Q: The target is the UPF0303 protein GKA01_03650 from Acetobacteraceae: MAIADDLRMIAKQERELVFAKFDEADAWQLGQFLREWGHTNRAPITIDVRTFNRPLFFFALPGSTPDNTDWIRRKCNVAERYRRSSYAIGLEMTAKDATLEELYGLPLFDYASSGGSFPIMLDKTGMIGSVTVSGLDQRDDHMLVVRAICAVLELDVEHYILEDDKGA

The starting minibinder is: MSPSAQEADRLYQELDQVFDENPSDAASELKQAALRFRRRVLAGDNESAARMLAELRDYYEFFGTTMGGAQQAREIIERMERVQGRRS

Predicted complex (target, then binder):
Amino acid sequence: MAIADDLRMIAKQERELVFAKFDEADAWQLGQFLREWGHTNRAPITIDVRTFNRPLFFFALPGSTPDNTDWIRRKCNVAERYRRSSYAIGLEMTAKDATLEELYGLPLFDYASSGGSFPIMLDKTGMIGSVTVSGLDQRDDHMLVVRAICAVLELDVEHYILEDDKGA
Amino acid sequence: MSPSAQEADRLYQELDQVFDENPSDAASELKQAALRFRRRVLAGDNESAARMLAELRDYYEFFGTTMGGAQQAREIIERMERVQGRRS
Repeated sequence: MAIADDLRMIAKQERELVFAKFDEADAWQLGQFLREWGHTNRAPITIDVRTFNRPLFFFALPGSTPDNTDWIRRKCNVAERYRRSSYAIGLEMTAKDATLEELYGLPLFDYASSGGSFPIMLDKTGMIGSVTVSGLDQRDDHMLVVRAICAVLELDVEHYILEDDKGA
Repeated sequence: MSPSAQEADRLYQELDQVFDENPSDAASELKQAALRFRRRVLAGDNESAARMLAELRDYYEFFGTTMGGAQQAREIIERMERVQGRRS
């Protein structure tokens, strides 16, 4: 029930949170937003902004661990494979009461269908990379990335909030 | 529901509390694995419950041993395994 509402909102996020252009300055703005948020909230997050060809921004805040880097890699692999946020895929797996490994043979070692990785989508090209956070609960990781993208695109994040996050 | 199902549900709630107190990517994944176990217990599907508990243990060993609350989670999973073993 709540999953269906969340999936509808995430589909809107994925459809509308699209860049007309994306370069190193945009990646810096995303990374800066996430780093500043993490610093202010004392959140133990690790941040990765990349195109498929190269990393553009990486930062590990105090309290994060090397495990977070591996979570980022595995979340990115899901987003890259499906051209969708890793949270959307995870919610679909929850709705099916299953895992990517069970249904599709995608090994746990390489795929994490948990929230925190979101496509960098170019209007004319499609997906070129991802913005990824690791270190919080998966719903919070996902929404933090969405907030960062909204900030850089100068969009009103209130149009993209998952309902239960309004109290956070 | 049966006394063993009630105990498994109580243990699920204890485990869920550990994850709420120690949020992380690992906790999020283990929470979902624990829920898959709980759902099979509540449905009375004991054979699938045993498989889901084995999956929860495998996930814990893979990425849960270093998370916040890891020792508490391990102890609760061990109690779940004892409850499930009495049914098999």

Where do they meet?

A: The target's site includes helical residues Trp71, Arg74 and Lys75, strand residue Ser134, and loops carrying Asp97, Leu108 and Phe109. The binder faces it mainly with helices 2 and 3. All structures and binding effects here are computed predictions, not measurements.

Q: How is predicted binding affected by Arg36→Asn, in the binder's helix 2?

A: Very negatively. Arg36 only grazes the target's Asp97, Ala98 and Thr99, yet the variant has no reliable pose. Those light contacts don't explain so large a loss, though a positive charge near Asp97 may matter.

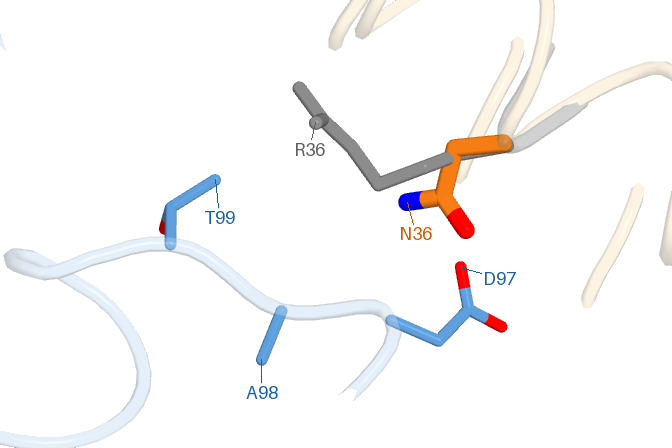
Arg36→Asn laid onto the earlier pose near Asp97, Ala98 and Thr99, with the old side chain gray, the new one orange and target residues blue. In every panel, a dashed line is a polar contact in that particular model; the discussion ignores those that don't recur across predictions.

Q: Verdict on Arg40→Tyr, one turn along?

A: Detrimental, by prediction. A salt bridge to the target's Asp97 becomes a hydrogen bond. The binder's Arg36 gains bridges to Asp97 and Glu102, but these apparently don't make up for the lost charge.

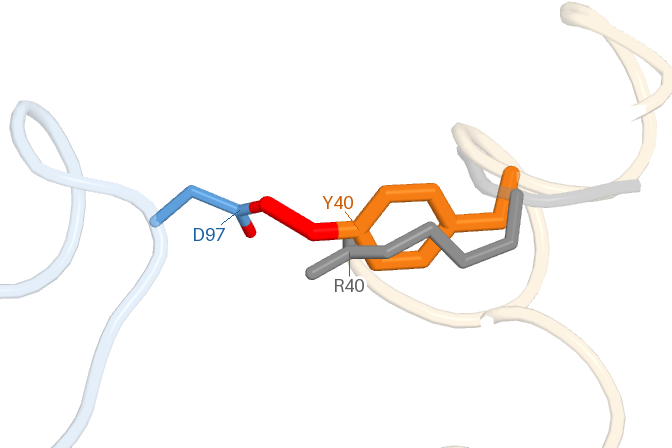
Arg40→Tyr beside the target's Asp97.

Q: What does Glu55→Asp, in helix 3, do to recognition of the target?

A: Predicted recognition improves. Glu55 brushes the target's Thr99, whereas the shorter Asp55 lies near the like-charged Glu102, which hardly explains a gain. New packing of the binder's Pro23 against the target's Asp137 may contribute. This variant becomes the reference, the best design so far, on which further mutations are made.

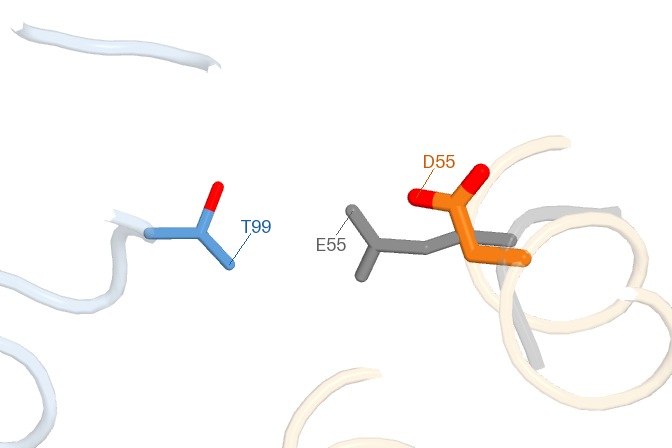
Glu55→Asp with the target's Thr99.

Q: Would the Gln32→Lys variant bind less well than the reference?

A: No, it is predicted to bind better. This helix 2 position trades a hydrogen bond to the target's Thr94 for one to the Ser113 backbone, where a lysine amine can suit a carbonyl oxygen. The binder's Glu29 also gains a hydrogen bond and packing with Ser114, and Arg36 bonds to the Asp97 backbone. Together these seem to outweigh the binder's Phe63 losing contact with Arg74 and Phe109. Lys32 joins the reference.

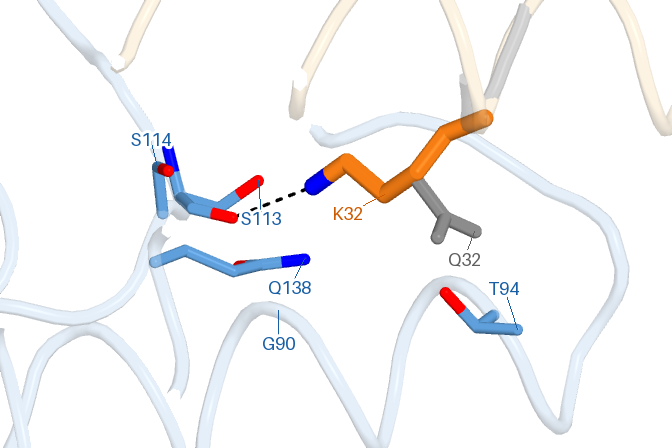
Gln32→Lys among the target's Thr94, Ser113 and Ser114.

Q: How is binding affected by Asp9→Glu together with Ala33→His?

A: Positively, in the prediction. Position 9, in helix 1, makes no lasting target contact either way, while position 33, in helix 2, goes from none to a light touch on the target's Thr99. The binder's Tyr59 now packs against Trp71 and hydrogen-bonds to Arg74, and Phe63 regains Arg74. The benefit may be indirect, and neither mutation can be credited alone. Both enter the reference.

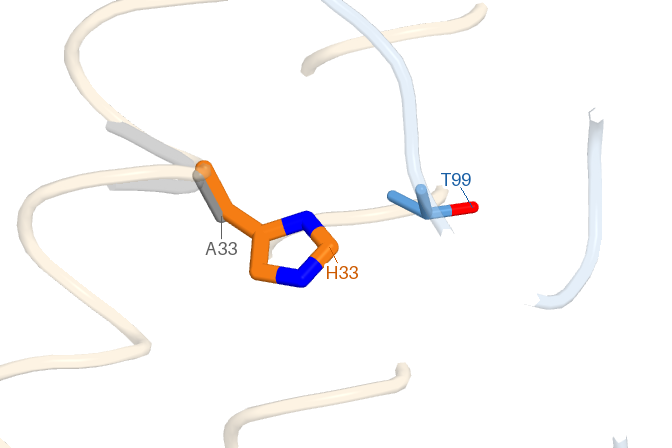
Ala33→His near the target's Thr99.

Q: Verdict on Arg36→Lys?

A: Predicted to be detrimental. In the reference, Arg36 forms salt bridges with the target's Asp97 and Glu102 and hydrogen-bonds to the Asp97 backbone. Lysine keeps only the Glu102 bridge, although the binder's Arg39 gains a bond to the Thr94 backbone. Arginine's broad guanidinium group can probably serve more partners than a single amine.

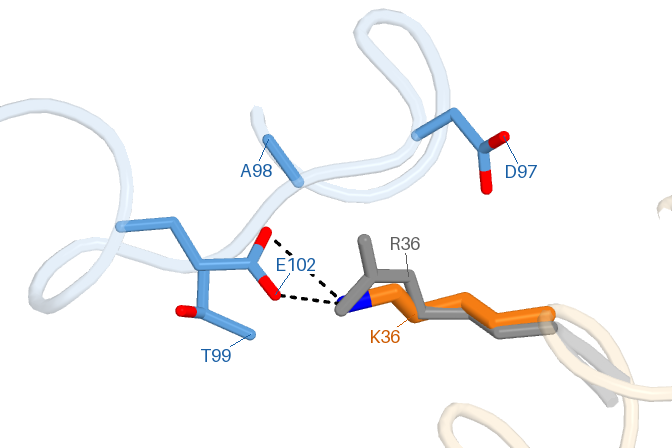
Arg36→Lys with the target's Asp97 and Glu102.

Q: How does Asp25→Ile, in helix 2, change recognition?

A: Modelled recognition suffers badly. Asp25 forms a salt bridge with the target's Lys75 and hydrogen-bonds to Ser134 and the Gly135 backbone. Isoleucine still packs against Trp71 and keeps a backbone bond to Leu136, but its side chain can make none of those polar links. The binder's Pro23 and Ser28 also lose Asp137. Packing seems a poor substitute for this network.

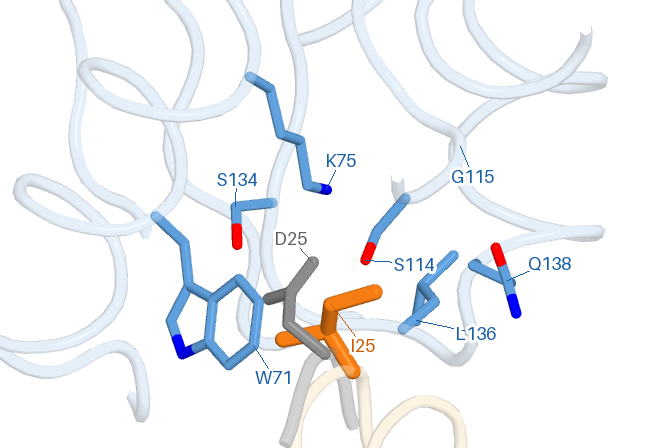
Asp25→Ile among the target's Trp71, Lys75, Ser134 and Leu136.

Q: Would the Glu29→Tyr variant bind less well than the reference?

A: Yes, much less well, by prediction. Glu29, in helix 2, rests against the target's Trp71 and Ser114 and hydrogen-bonds to the latter. Tyrosine packs against Trp71 and Leu108 but gives up Ser114. The binder's Tyr59 loses Trp71 and Arg74, and Phe63 loses Phe109, so the ring may crowd helix 3.

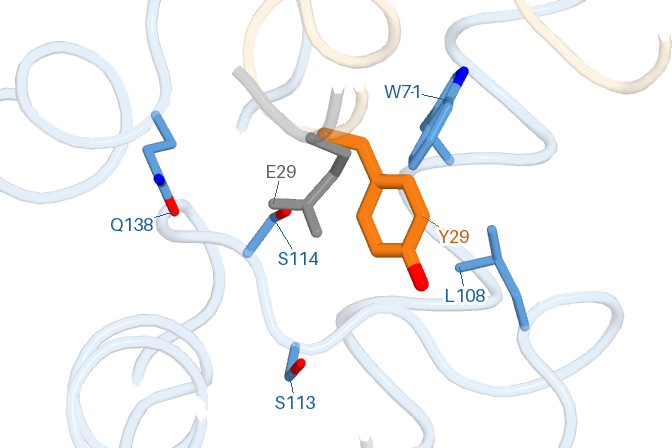
Glu29→Tyr near the target's Trp71, Leu108 and Ser114.

Q: How is binding affected by Ser28→Lys, next door?

A: Very negatively in the prediction, which finds no dependable pose. Ser28 hydrogen-bonds to the target's Asp137 and the Gln138 backbone while nestling against Gln138. A lysine might seem to suit the nearby acid, but it probably doesn't fit where the small hydroxyl does.

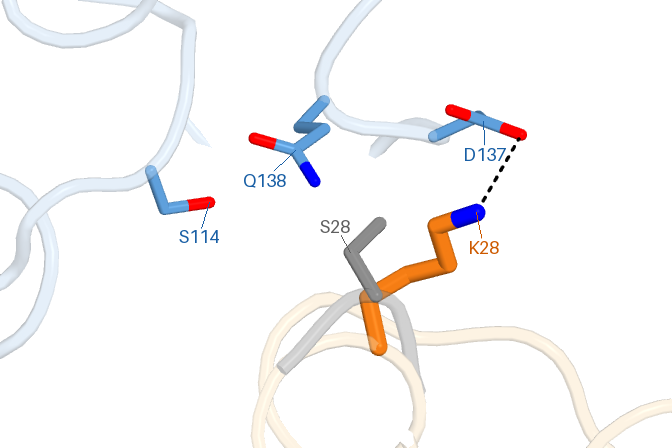
Ser28→Lys beside the target's Asp137 and Gln138.

Q: Verdict on Arg36→Glu?

A: Strongly detrimental, as computed. Arginine's bonds to the target's Asp97 and Glu102 give way to a negative charge near Asp97. The binder's Tyr59 also loses Trp71 and Arg74, suggesting that repulsion unsettles the wider interface.

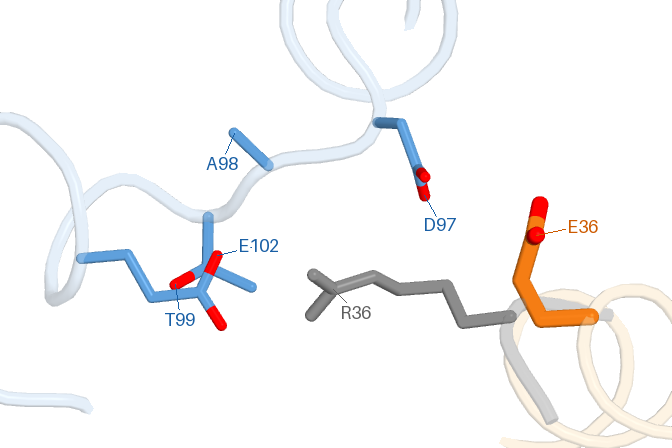
Arg36→Glu with the target's Asp97 and Glu102.

Q: What is the effect of Phe63→Leu, in helix 3, on recognition?

A: Recognition is expected to suffer greatly. Phe63 packs against the target's Trp71, Arg74, Leu108 and Phe109, while leucine reaches only Trp71. The binder's Glu29 loses Ser114, and Tyr59 loses Trp71. Hydrophobicity alone seems insufficient, since the patch probably needs the ring's broad, flat face.

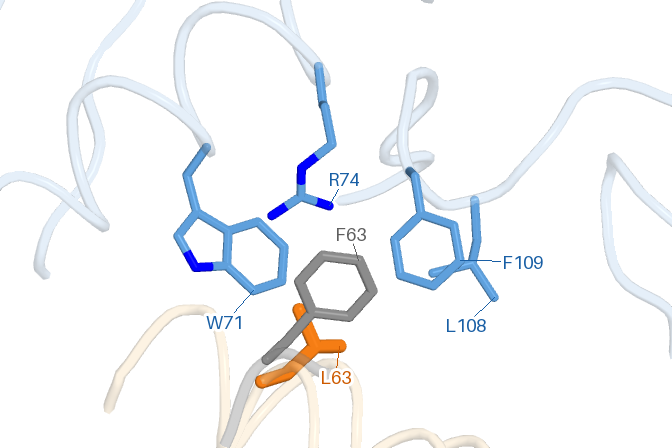
Phe63→Leu among the target's Trp71, Arg74, Leu108 and Phe109.

Q: Would a variant with both Lys32→Leu and Phe63→Glu bind less well than the reference?

A: Yes, the prediction is far weaker binding. Leu32 packs against the target's Thr94 instead of bonding to the Ser113 backbone. Glu63 keeps only Trp71 of the ring's four partners and brings charge to a largely nonpolar patch. Either could hurt, and their shares can't be separated.

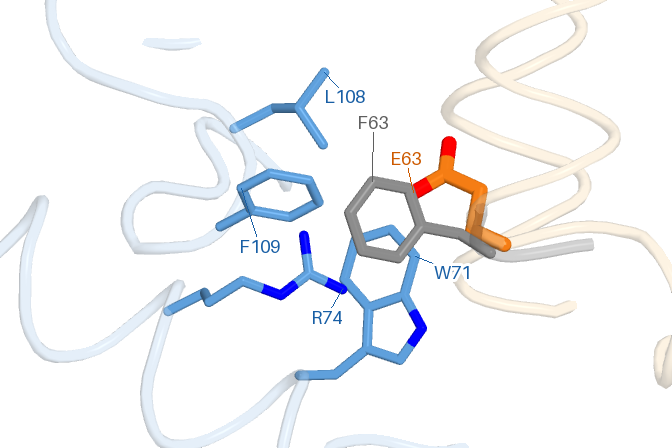
Phe63→Glu among the target's Trp71, Arg74, Leu108 and Phe109.

Q: How is binding affected by Arg36→Lys combined with Arg40→Trp?

A: Very negatively, according to the prediction. Lys36 merely packs against the target's Asp97, and Trp40 scarcely reaches it, so both positions lose their salt bridges. The drop exceeds that for Arg36→Lys alone, which suggests that replacing Arg40 adds to the cost.

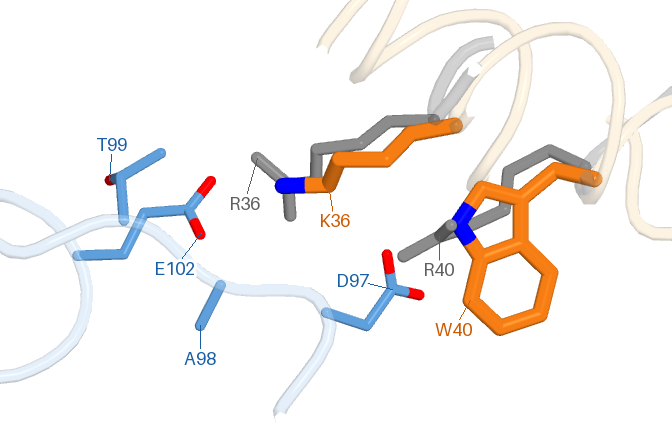
Arg36→Lys and Arg40→Trp near the target's Asp97 and Glu102.

Q: Verdict on Asp25→Glu?

A: Detrimental in the model, though less so than isoleucine. Glutamate keeps the same contacts, including the target's Lys75, Ser134 and Gly135, and likewise sits near the negative Asp141. The contacts therefore don't explain the loss, although the extra methylene may strain the fit.

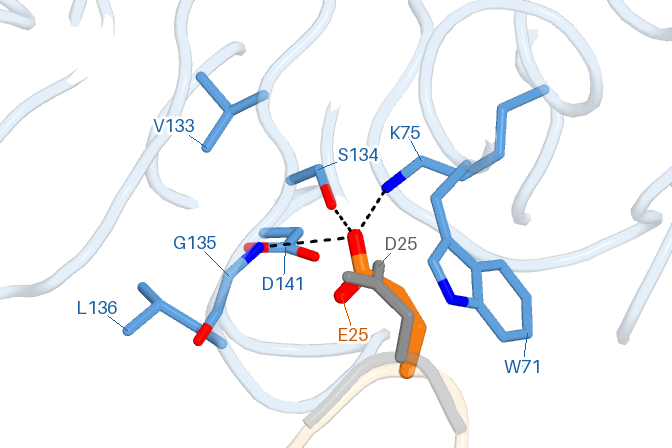
Asp25→Glu among the target's Lys75, Ser134, Gly135 and Asp141.

Q: What does Arg36→Asp do to recognition?

A: Predicted recognition suffers sharply. Like glutamate, aspartate loses the bridges to the target's Asp97 and Glu102 and places a like charge near Asp97. Shortening the acid apparently doesn't relieve the mismatch.

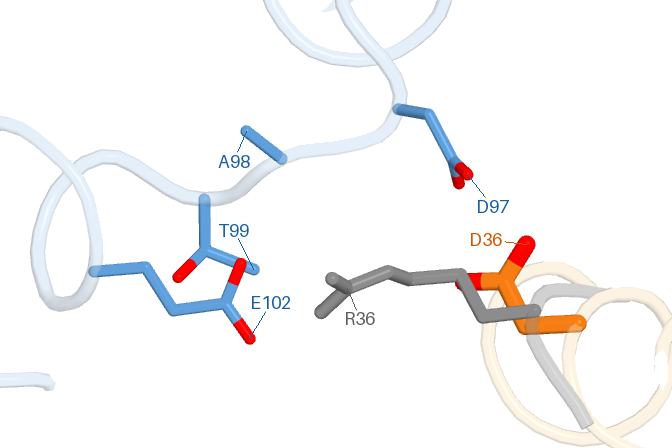
Arg36→Asp with the target's Asp97 and Glu102.

Q: Which design comes out best overall?

A: The one carrying Asp9→Glu, Gln32→Lys, Ala33→His and Glu55→Asp. It is predicted to bind far better than the start, with a confidently modelled interface. Its sequence is: MSPSAQEAERLYQELDQVFDENPSDAASELKKHALRFRRRVLAGDNESAARMLADLRDYYEFFGTTMGGAQQAREIIERMERVQGRRS

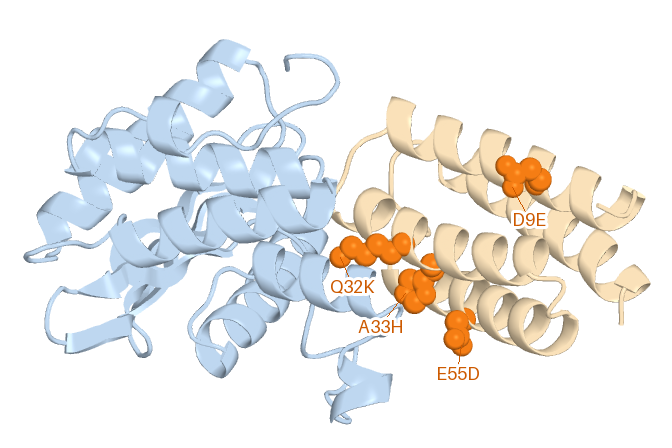
The final complex, with the target pale blue, the binder pale orange and the side chains that differ from the start as orange spheres.

Q: So what does this target want from a binder?

A: The predictions favor a helix 2 with closely fitted polar side chains: a short acid at 25 for the target's Lys75 and Ser134, a small hydroxyl at 28 for Asp137 and Gln138, glutamate at 29 for Ser114, and lysine at 32 for the Ser113 backbone. They also favor arginines at 36 and 40, which join the binder's Arg39 around the target's acidic Asp97, with Arg36 reaching Glu102 too.

On helix 3, they favor phenylalanine at 63 over the target's Trp71, Arg74, Leu108 and Phe109, with the binder's Tyr59 and Phe62 alongside. Asp55 and the Glu9 and His33 pair are also preferred, for less clear reasons.

The changes to avoid, by these predictions, are acidic or neutral replacements for the arginines facing Asp97, even lysine at 36, a longer or nonpolar residue at 25, bulk at 28 or 29, and loss of the ring at 63.